The target was a MarR family winged helix-turn-helix transcriptional regulator from Tsukamurella: MPTENPDEVWSLLVHAVIDSRSDWRRAVVERTGLPFSRLRALKRLDRYGSLTLKELAALADMDAPAATVAVNDLQSRGHVERTVSPEDRRAKVVTITDSGRAVIDAMASVEDPAPPAIRSLPPGELARLAELARALAG

The starting binder was a 118-residue nanobody: QVQLQESGGGLVQAGGSLRLSCAASGTIFRIGPVGWYRQAPGKERELVAGINTYGITYYADSVKSRFTISRDNAKNTVYLQMNSLKPEDTAVYYCAATLEGGLDYEYWGQGTQVTVSS

Modelled complex:
Amino acid sequence: MPTENPDEVWSLLVHAVIDSRSDWRRAVVERTGLPFSRLRALKRLDRYGSLTLKELAALADMDAPAATVAVNDLQSRGHVERTVSPEDRRAKVVTITDSGRAVIDAMASVEDPAPPAIRSLPPGELARLAELARALAG
Amino acid sequence: QVQLQESGGGLVQAGGSLRLSCAASGTIFRIGPVGWYRQAPGKERELVAGINTYGITYYADSVKSRFTISRDNAKNTVYLQMNSLKPEDTAVYYCAATLEGGLDYEYWGQGTQVTVSS
Repeated sequence: MPTENPDEVWSLLVHAVIDSRSDWRRAVVERTGLPFSRLRALKRLDRYGSLTLKELAALADMDAPAATVAVNDLQSRGHVERTVSPEDRRAKVVTITDSGRAVIDAMASVEDPAPPAIRSLPPGELARLAELARALAG
Repeated sequence: QVQLQESGGGLVQAGGSLRLSCAASGTIFRIGPVGWYRQAPGKERELVAGINTYGITYYADSVKSRFTISRDNAKNTVYLQMNSLKPEDTAVYYCAATLEGGLDYEYWGQGTQVTVSS
């Protein structure tokens, strides 16, 4: 039986995926004019609705200062707005605007084709890779 | 392969407590943000509590003050302490996590049943 080291195989997969994703992430930043951290915040607001700054920080994986900076930036661009929370009049919630949703749509329009290495696989090997990928995803 | 395993569910009387665990295995990377979700029969899955890599937490209003989420990065494990349990908390509880520095891919556990009897 092959004596492949699972840790080395995992490292190869991670490296291959990260290199491919770097090109896509760069294209997204170019298309939207926003760093990926801002885009993640918009996606969380679109998915979960109105969120306080603390909730957004938690869900978009930011610390509190970063969440404040992100919301201020997005608000200045018209992509989010702040309103008074219906549940606590002292608290404000952040809500995505139609302009913010348009940014998410622009991000979604950026092509993310399979890299040449995958595209050139013989059909049998591509099928085998798909089986393995599904097993890894659980 | 990354696996998330929930444990700690079970049957408990109203007012009681349970502690759920979500342990990640099959990876050298630390888990990133984690959410606990629950789904009761015939209802949509809802996010109940979350904790991000900076330790900032989120709680749904229905569980605020009764549930506490925490993480132990050395063990790649997240906990949900559930106190003052109510029959309305009955559901299958799932953890979902991404890996630190991640690709935004979300891994899901198989779920653990929590049943609160009156």

The site centered on a target helix and loop running from Lys54 to Asp63, covered by the binder's CDR2 (numbering is sequential along each chain). Binder framework residues Tyr37 and Leu47 met target Tyr48, while CDR3 reached target Val17 and Arg40. All structures and outcomes here were predicted, not measured, and real binding may differ.

The first variant combined I56A and T57E in CDR2. Binder Ile56 had rested against target Lys54, Ala57, Ala58 and Asp63, while Thr57 only grazed the helix. The pair was expected to weaken the complex and was dropped. Ala56 reached only target Ala58, suggesting that a methyl group covered too little of this surface.

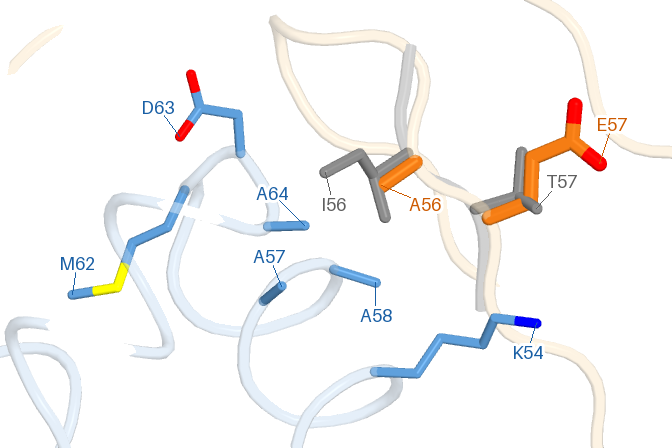
I56A and T57E are shown with old side chains in gray, new ones in orange and target residues, including Lys54, Ala58 and Asp63, in blue. Only one of the repeated predictions is pictured each time, with dashes for its possible hydrogen bonds; some don't hold up in repeat predictions, and the text doesn't count them.

In CDR3, L103P and D104E replaced a leucine lying against target Val17 and an aspartate paired with target Arg40. They seemed inconsequential for predicted binding and were not kept. Pro103 merely brushed target Val14, while the longer Glu104 formed salt bridges to both Arg25 and Arg40, perhaps offsetting the lost packing.

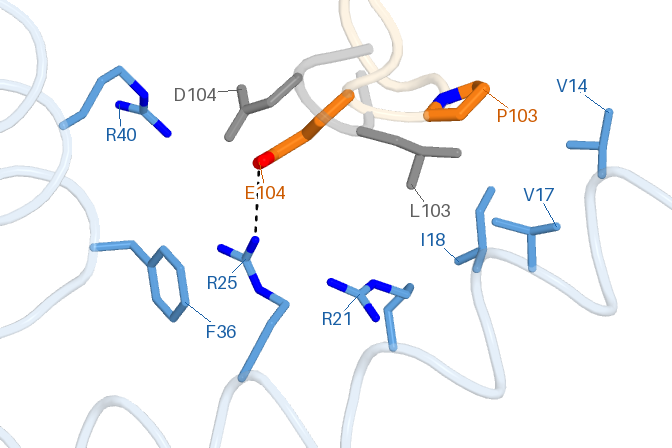
L103P and D104E are shown with target Val14, Val17, Arg25 and Arg40.

I56Y enlarged the isoleucine on the target helix, and Y105H changed a CDR3 residue that scarcely reached target Ala137. With both in the binder, predicted affinity fell. Tyr56 hydrogen-bonded to the backbone of target Ala64 but gave up Lys54 and Ala57, and His105 made no lasting contact. The ring may have fitted the helix less closely than isoleucine.

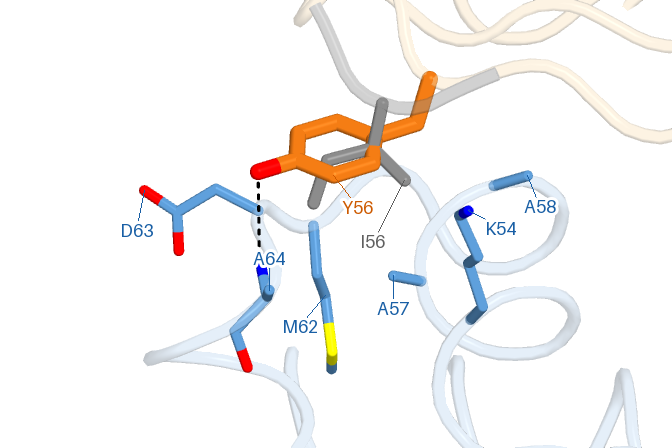
I56Y is shown with target Lys54, Ala57, Ala58 and Ala64.

N52E and Y58R came next, both in CDR2. Binder Asn52 had hydrogen-bonded to the backbone of target Ala57 and Met62, and Tyr58 had leaned on target Glu55. The computed verdict was a large loss. No reliable pose emerged, but glutamate plausibly suffered from lacking asparagine's hydrogen-bond donor and from repelling target Asp61.

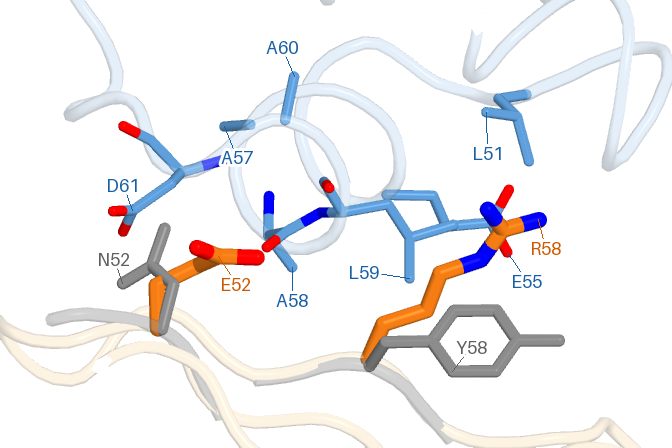
N52E and Y58R are laid onto the earlier pose, near target Glu55, Ala57 and Asp61.

T57Y and Y58L replaced the threonine skimming target Lys54 and Ala58 and the tyrosine on Glu55. They were expected to leave the complex about as stable, so the starting design stayed. Leu58 touched target Glu55, Ala58 and Leu59, and CDR3 gained backbone hydrogen bonds, but binder Leu47 lost target Tyr48. These changes may have balanced out.

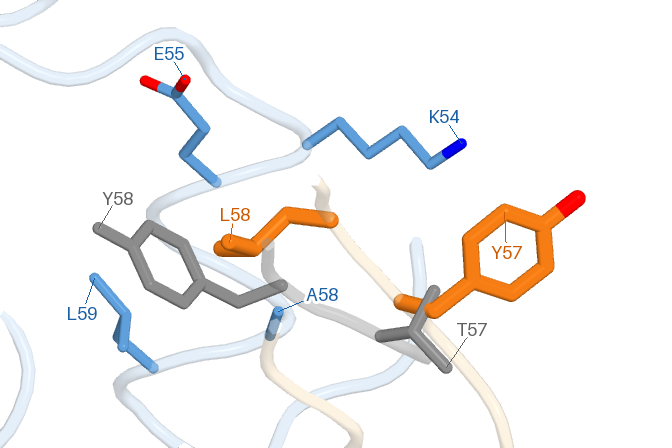
T57Y and Y58L are shown with target Lys54, Glu55, Ala58 and Leu59.

T57V and Y105F each removed a hydroxyl at the edge of the interface, near target Lys54 and Ala137 respectively. The combination appeared unfavorable to modelled binding. Neither new side chain engaged the target much. Elsewhere, binder Glu106 gained a hydrogen bond to target Tyr48, while Leu47 and Ile56 lost some packing, so the cost may have been indirect.

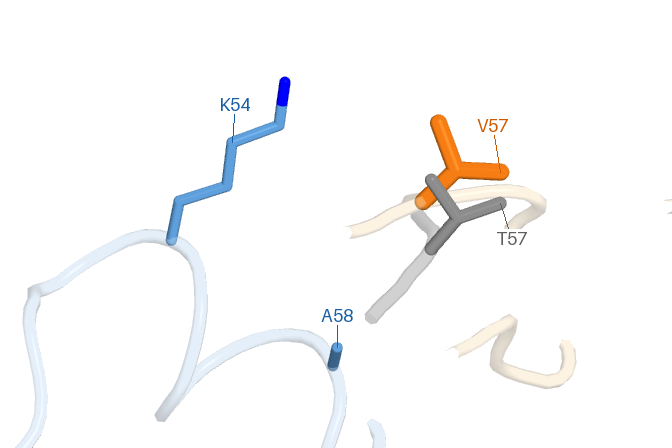
T57V is shown with target Lys54 and Ala58.

Y54T shortened a CDR2 tyrosine that lay across target Asp61, Met62 and Asp63, and T57E added charge at the lightly engaged Thr57. Together they made predicted affinity fall steeply. The binder could not be placed reliably, though losing the ring's broad cover of the loop was a plausible cause.

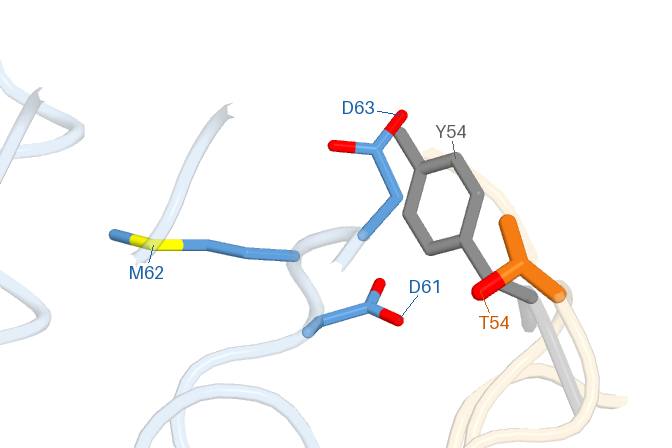
Y54T is laid onto the earlier pose, beside target Asp61, Met62 and Asp63.

T53R and L103M changed a CDR2 threonine hydrogen-bonded to target Asp61 and the leucine on target Val17. The predicted result was a gain, making this the best design so far. Arg53 kept the backbone bond to Asp61 and added a salt bridge. The pose shifted, and Met103 settled among target Phe36, Leu39, Arg40, Lys43 and Met107, where a flexible, nonpolar chain probably suited both the hydrophobic residues and the carbon stems of the basic ones. The backbone of binder residues 101 to 103 also bonded to target Arg25, Arg40 and Arg44. Either replacement, or both, could have been responsible.

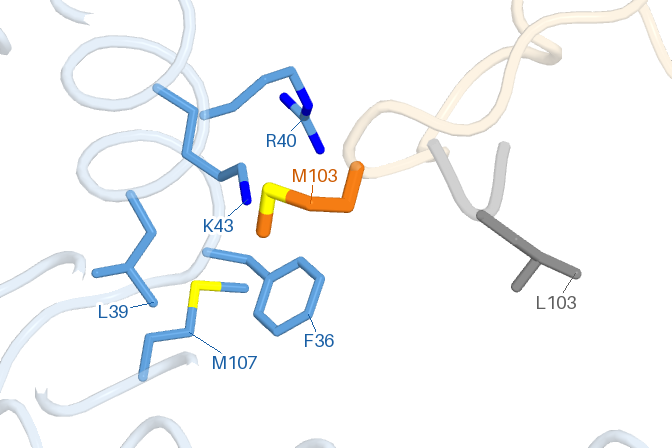
L103M is shown among target Phe36, Leu39, Arg40, Lys43 and Met107, with the old binder laid onto the new pose.

On that background, N52D altered the asparagine bonded to the target backbone, and Y59L a CDR2 tyrosine in glancing contact with target Glu55. The pair was expected to weaken the complex severely, and it gave no dependable pose. Aspartate is close to asparagine in size, which pointed to charge or the missing donor, although Y59L could also have contributed.

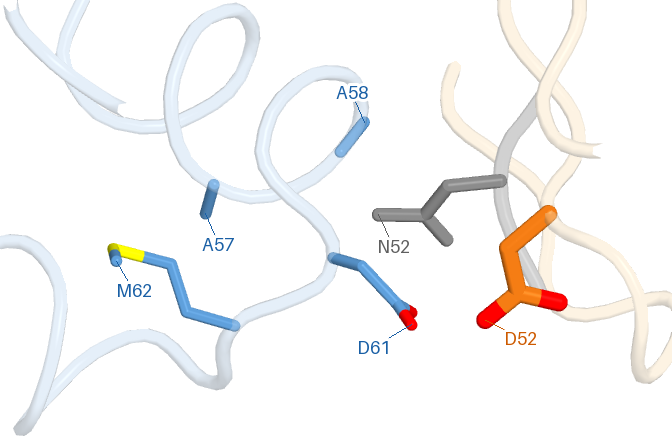
N52D is shown with target Ala57, Ala58, Asp61 and Met62.

N52L and Y58H replaced that same asparagine and the tyrosine now touching target Glu55 and Leu59. They seemed highly unfavorable to predicted binding, and the pose was again uncertain. Leucine is uncharged, so the loss of the amide's hydrogen bonds was the simplest explanation common to all three replacements of Asn52.

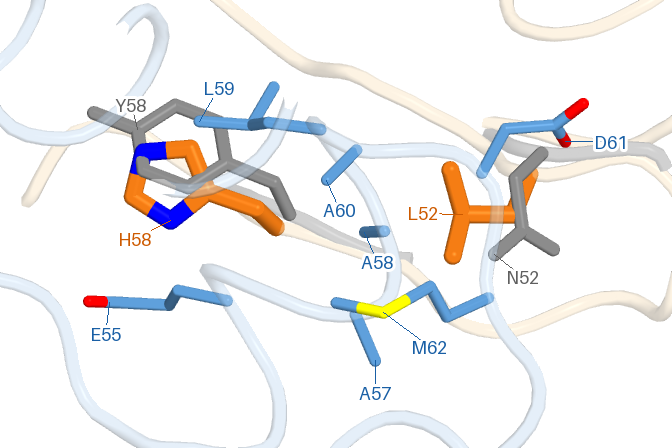
N52L and Y58H are laid onto the earlier pose, near target Glu55, Ala57, Leu59 and Met62.

P33F changed a CDR1 proline against target Asp61, and Y54F removed the hydroxyl from the ring covering the target loop. With these in place, predicted affinity rose, and the variant became the best design so far. Phe33 lay against target Ala58 and Leu59, plausibly burying more nonpolar surface. Phe54 retained the tyrosine's partners, suggesting that the hydroxyl was dispensable, but the two effects were not separated.

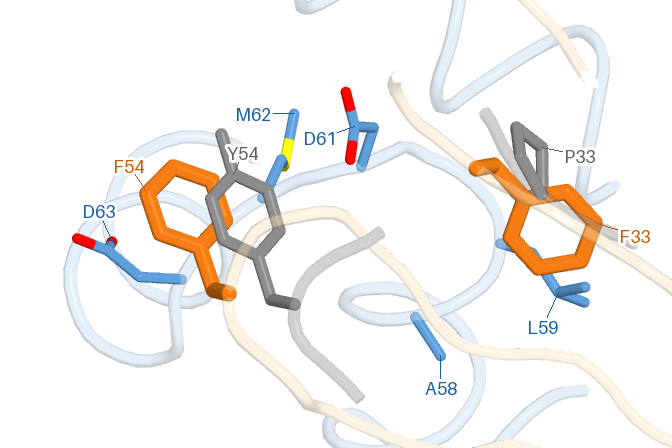
P33F and Y54F are shown with target Ala58, Leu59, Asp61, Met62 and Asp63.

Y58F and M103R then altered the tyrosine on target Glu55 and Leu59 and the methionine beside target Phe36. The computed verdict was a loss. Phe58 kept the same neighbors, but Arg103 moved to target Trp24 and Asp112, close to the like-charged Arg21, and binder Gly101 and Gly102 lost their bonds to Arg40. A patch lined by target Arg40 and Lys43 probably disfavored another positive charge.

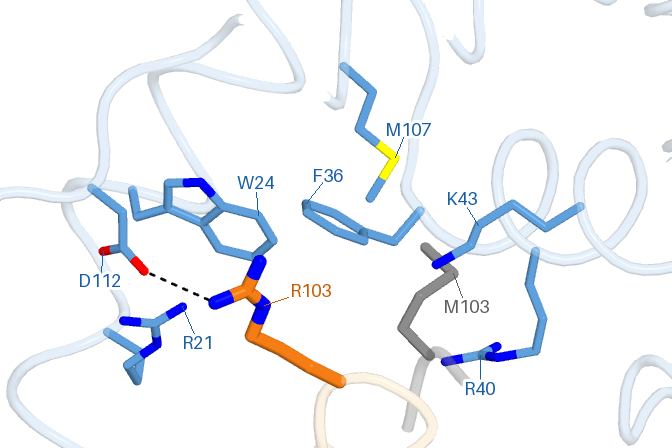
M103R is shown with target Arg21, Trp24, Phe36, Arg40 and Asp112.

F33P and M103L restored two starting residues, replacing the ring on target Ala58 and Leu59 and the methionine in the Phe36 patch. This was expected to weaken the complex. Pro33 returned to target Asp61, and Leu103 reached only Phe36 and Arg40. Reduced packing at either position could have explained the decline.

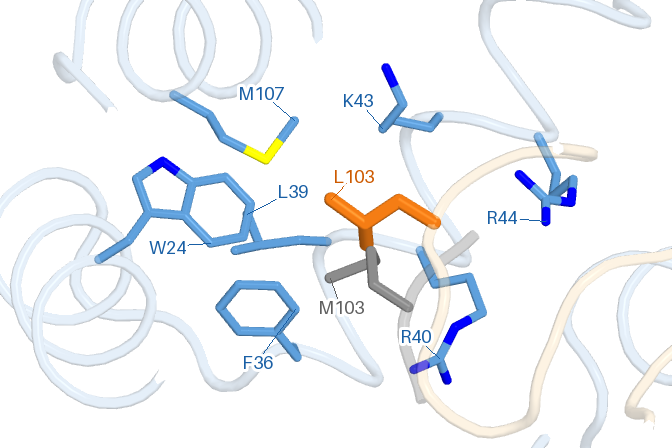
M103L is shown with target Phe36, Leu39, Arg40, Lys43 and Met107.

R53Y and I56W put aromatic rings in place of the arginine paired with target Asp61 and the isoleucine on the helix. In the best design so far, they appeared strongly unfavorable to modelled binding. Tyr53 kept only the backbone bond, while Trp56 traded target Ala57 and Asp63 for Ala64. The lost salt bridge and excess bulk were both likely causes.

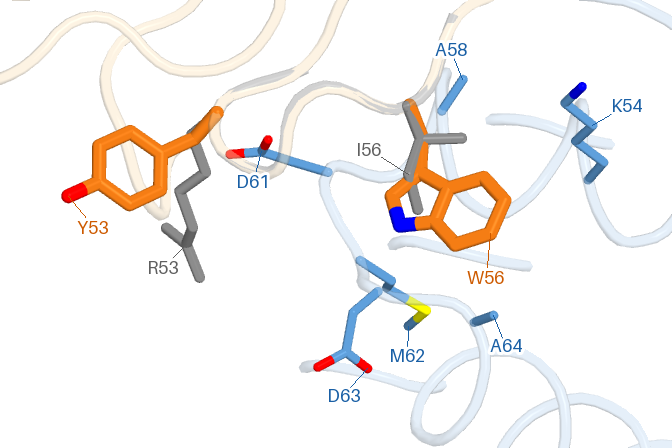
R53Y and I56W are shown near target Lys54, Asp61 and Ala64, with the old binder laid onto the new pose.

F54Q and G101H replaced the ring over the target loop and a CDR3 glycine whose backbone bonded to target Arg25 and Arg40. Predicted affinity fell sharply. Gln54 touched only target Asp63, His101 found no stable partner, and Gly102 lost its bond to Arg40. Besides uncovering the loop, the variant may have disturbed a CDR3 shape that depended on glycine.

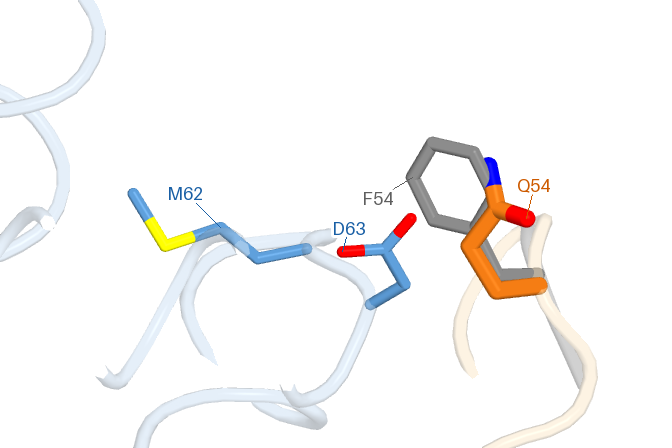
F54Q is shown with target Met62 and Asp63, with the old binder laid onto the new pose.

The best design overall carried P33F, T53R, Y54F and L103M, and was predicted to improve on the start, with moderate confidence in its interface: QVQLQESGGGLVQAGGSLRLSCAASGTIFRIGFVGWYRQAPGKERELVAGINRFGITYYADSVKSRFTISRDNAKNTVYLQMNSLKPEDTAVYYCAATLEGGMDYEYWGQGTQVTVSS

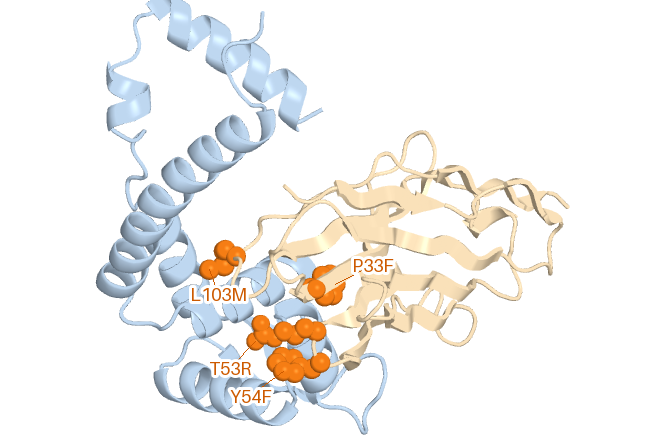
The whole final complex is shown with the target in pale blue, the binder in pale orange and the changed side chains as orange spheres.

Because replacements came in pairs, preferences at single positions remained inferences. On the target's Lys54 to Asp63 stretch, the predictions favored a binder with Asn52 to bond to the backbone, Arg53 to pair with Asp61, aromatic rings at 33 and 54, and a medium-sized, branched side chain at 56. In CDR3, they favored glycines at 101 and 102 for backbone bonds to the target's arginines, a flexible nonpolar methionine at 103, and an acidic residue at 104, where aspartate ended up paired with target Lys43 and Arg44. They argued against replacing Asn52, removing the ring at 54, shrinking or enlarging Ile56, adding bulk at 101, or placing a positive charge at 103.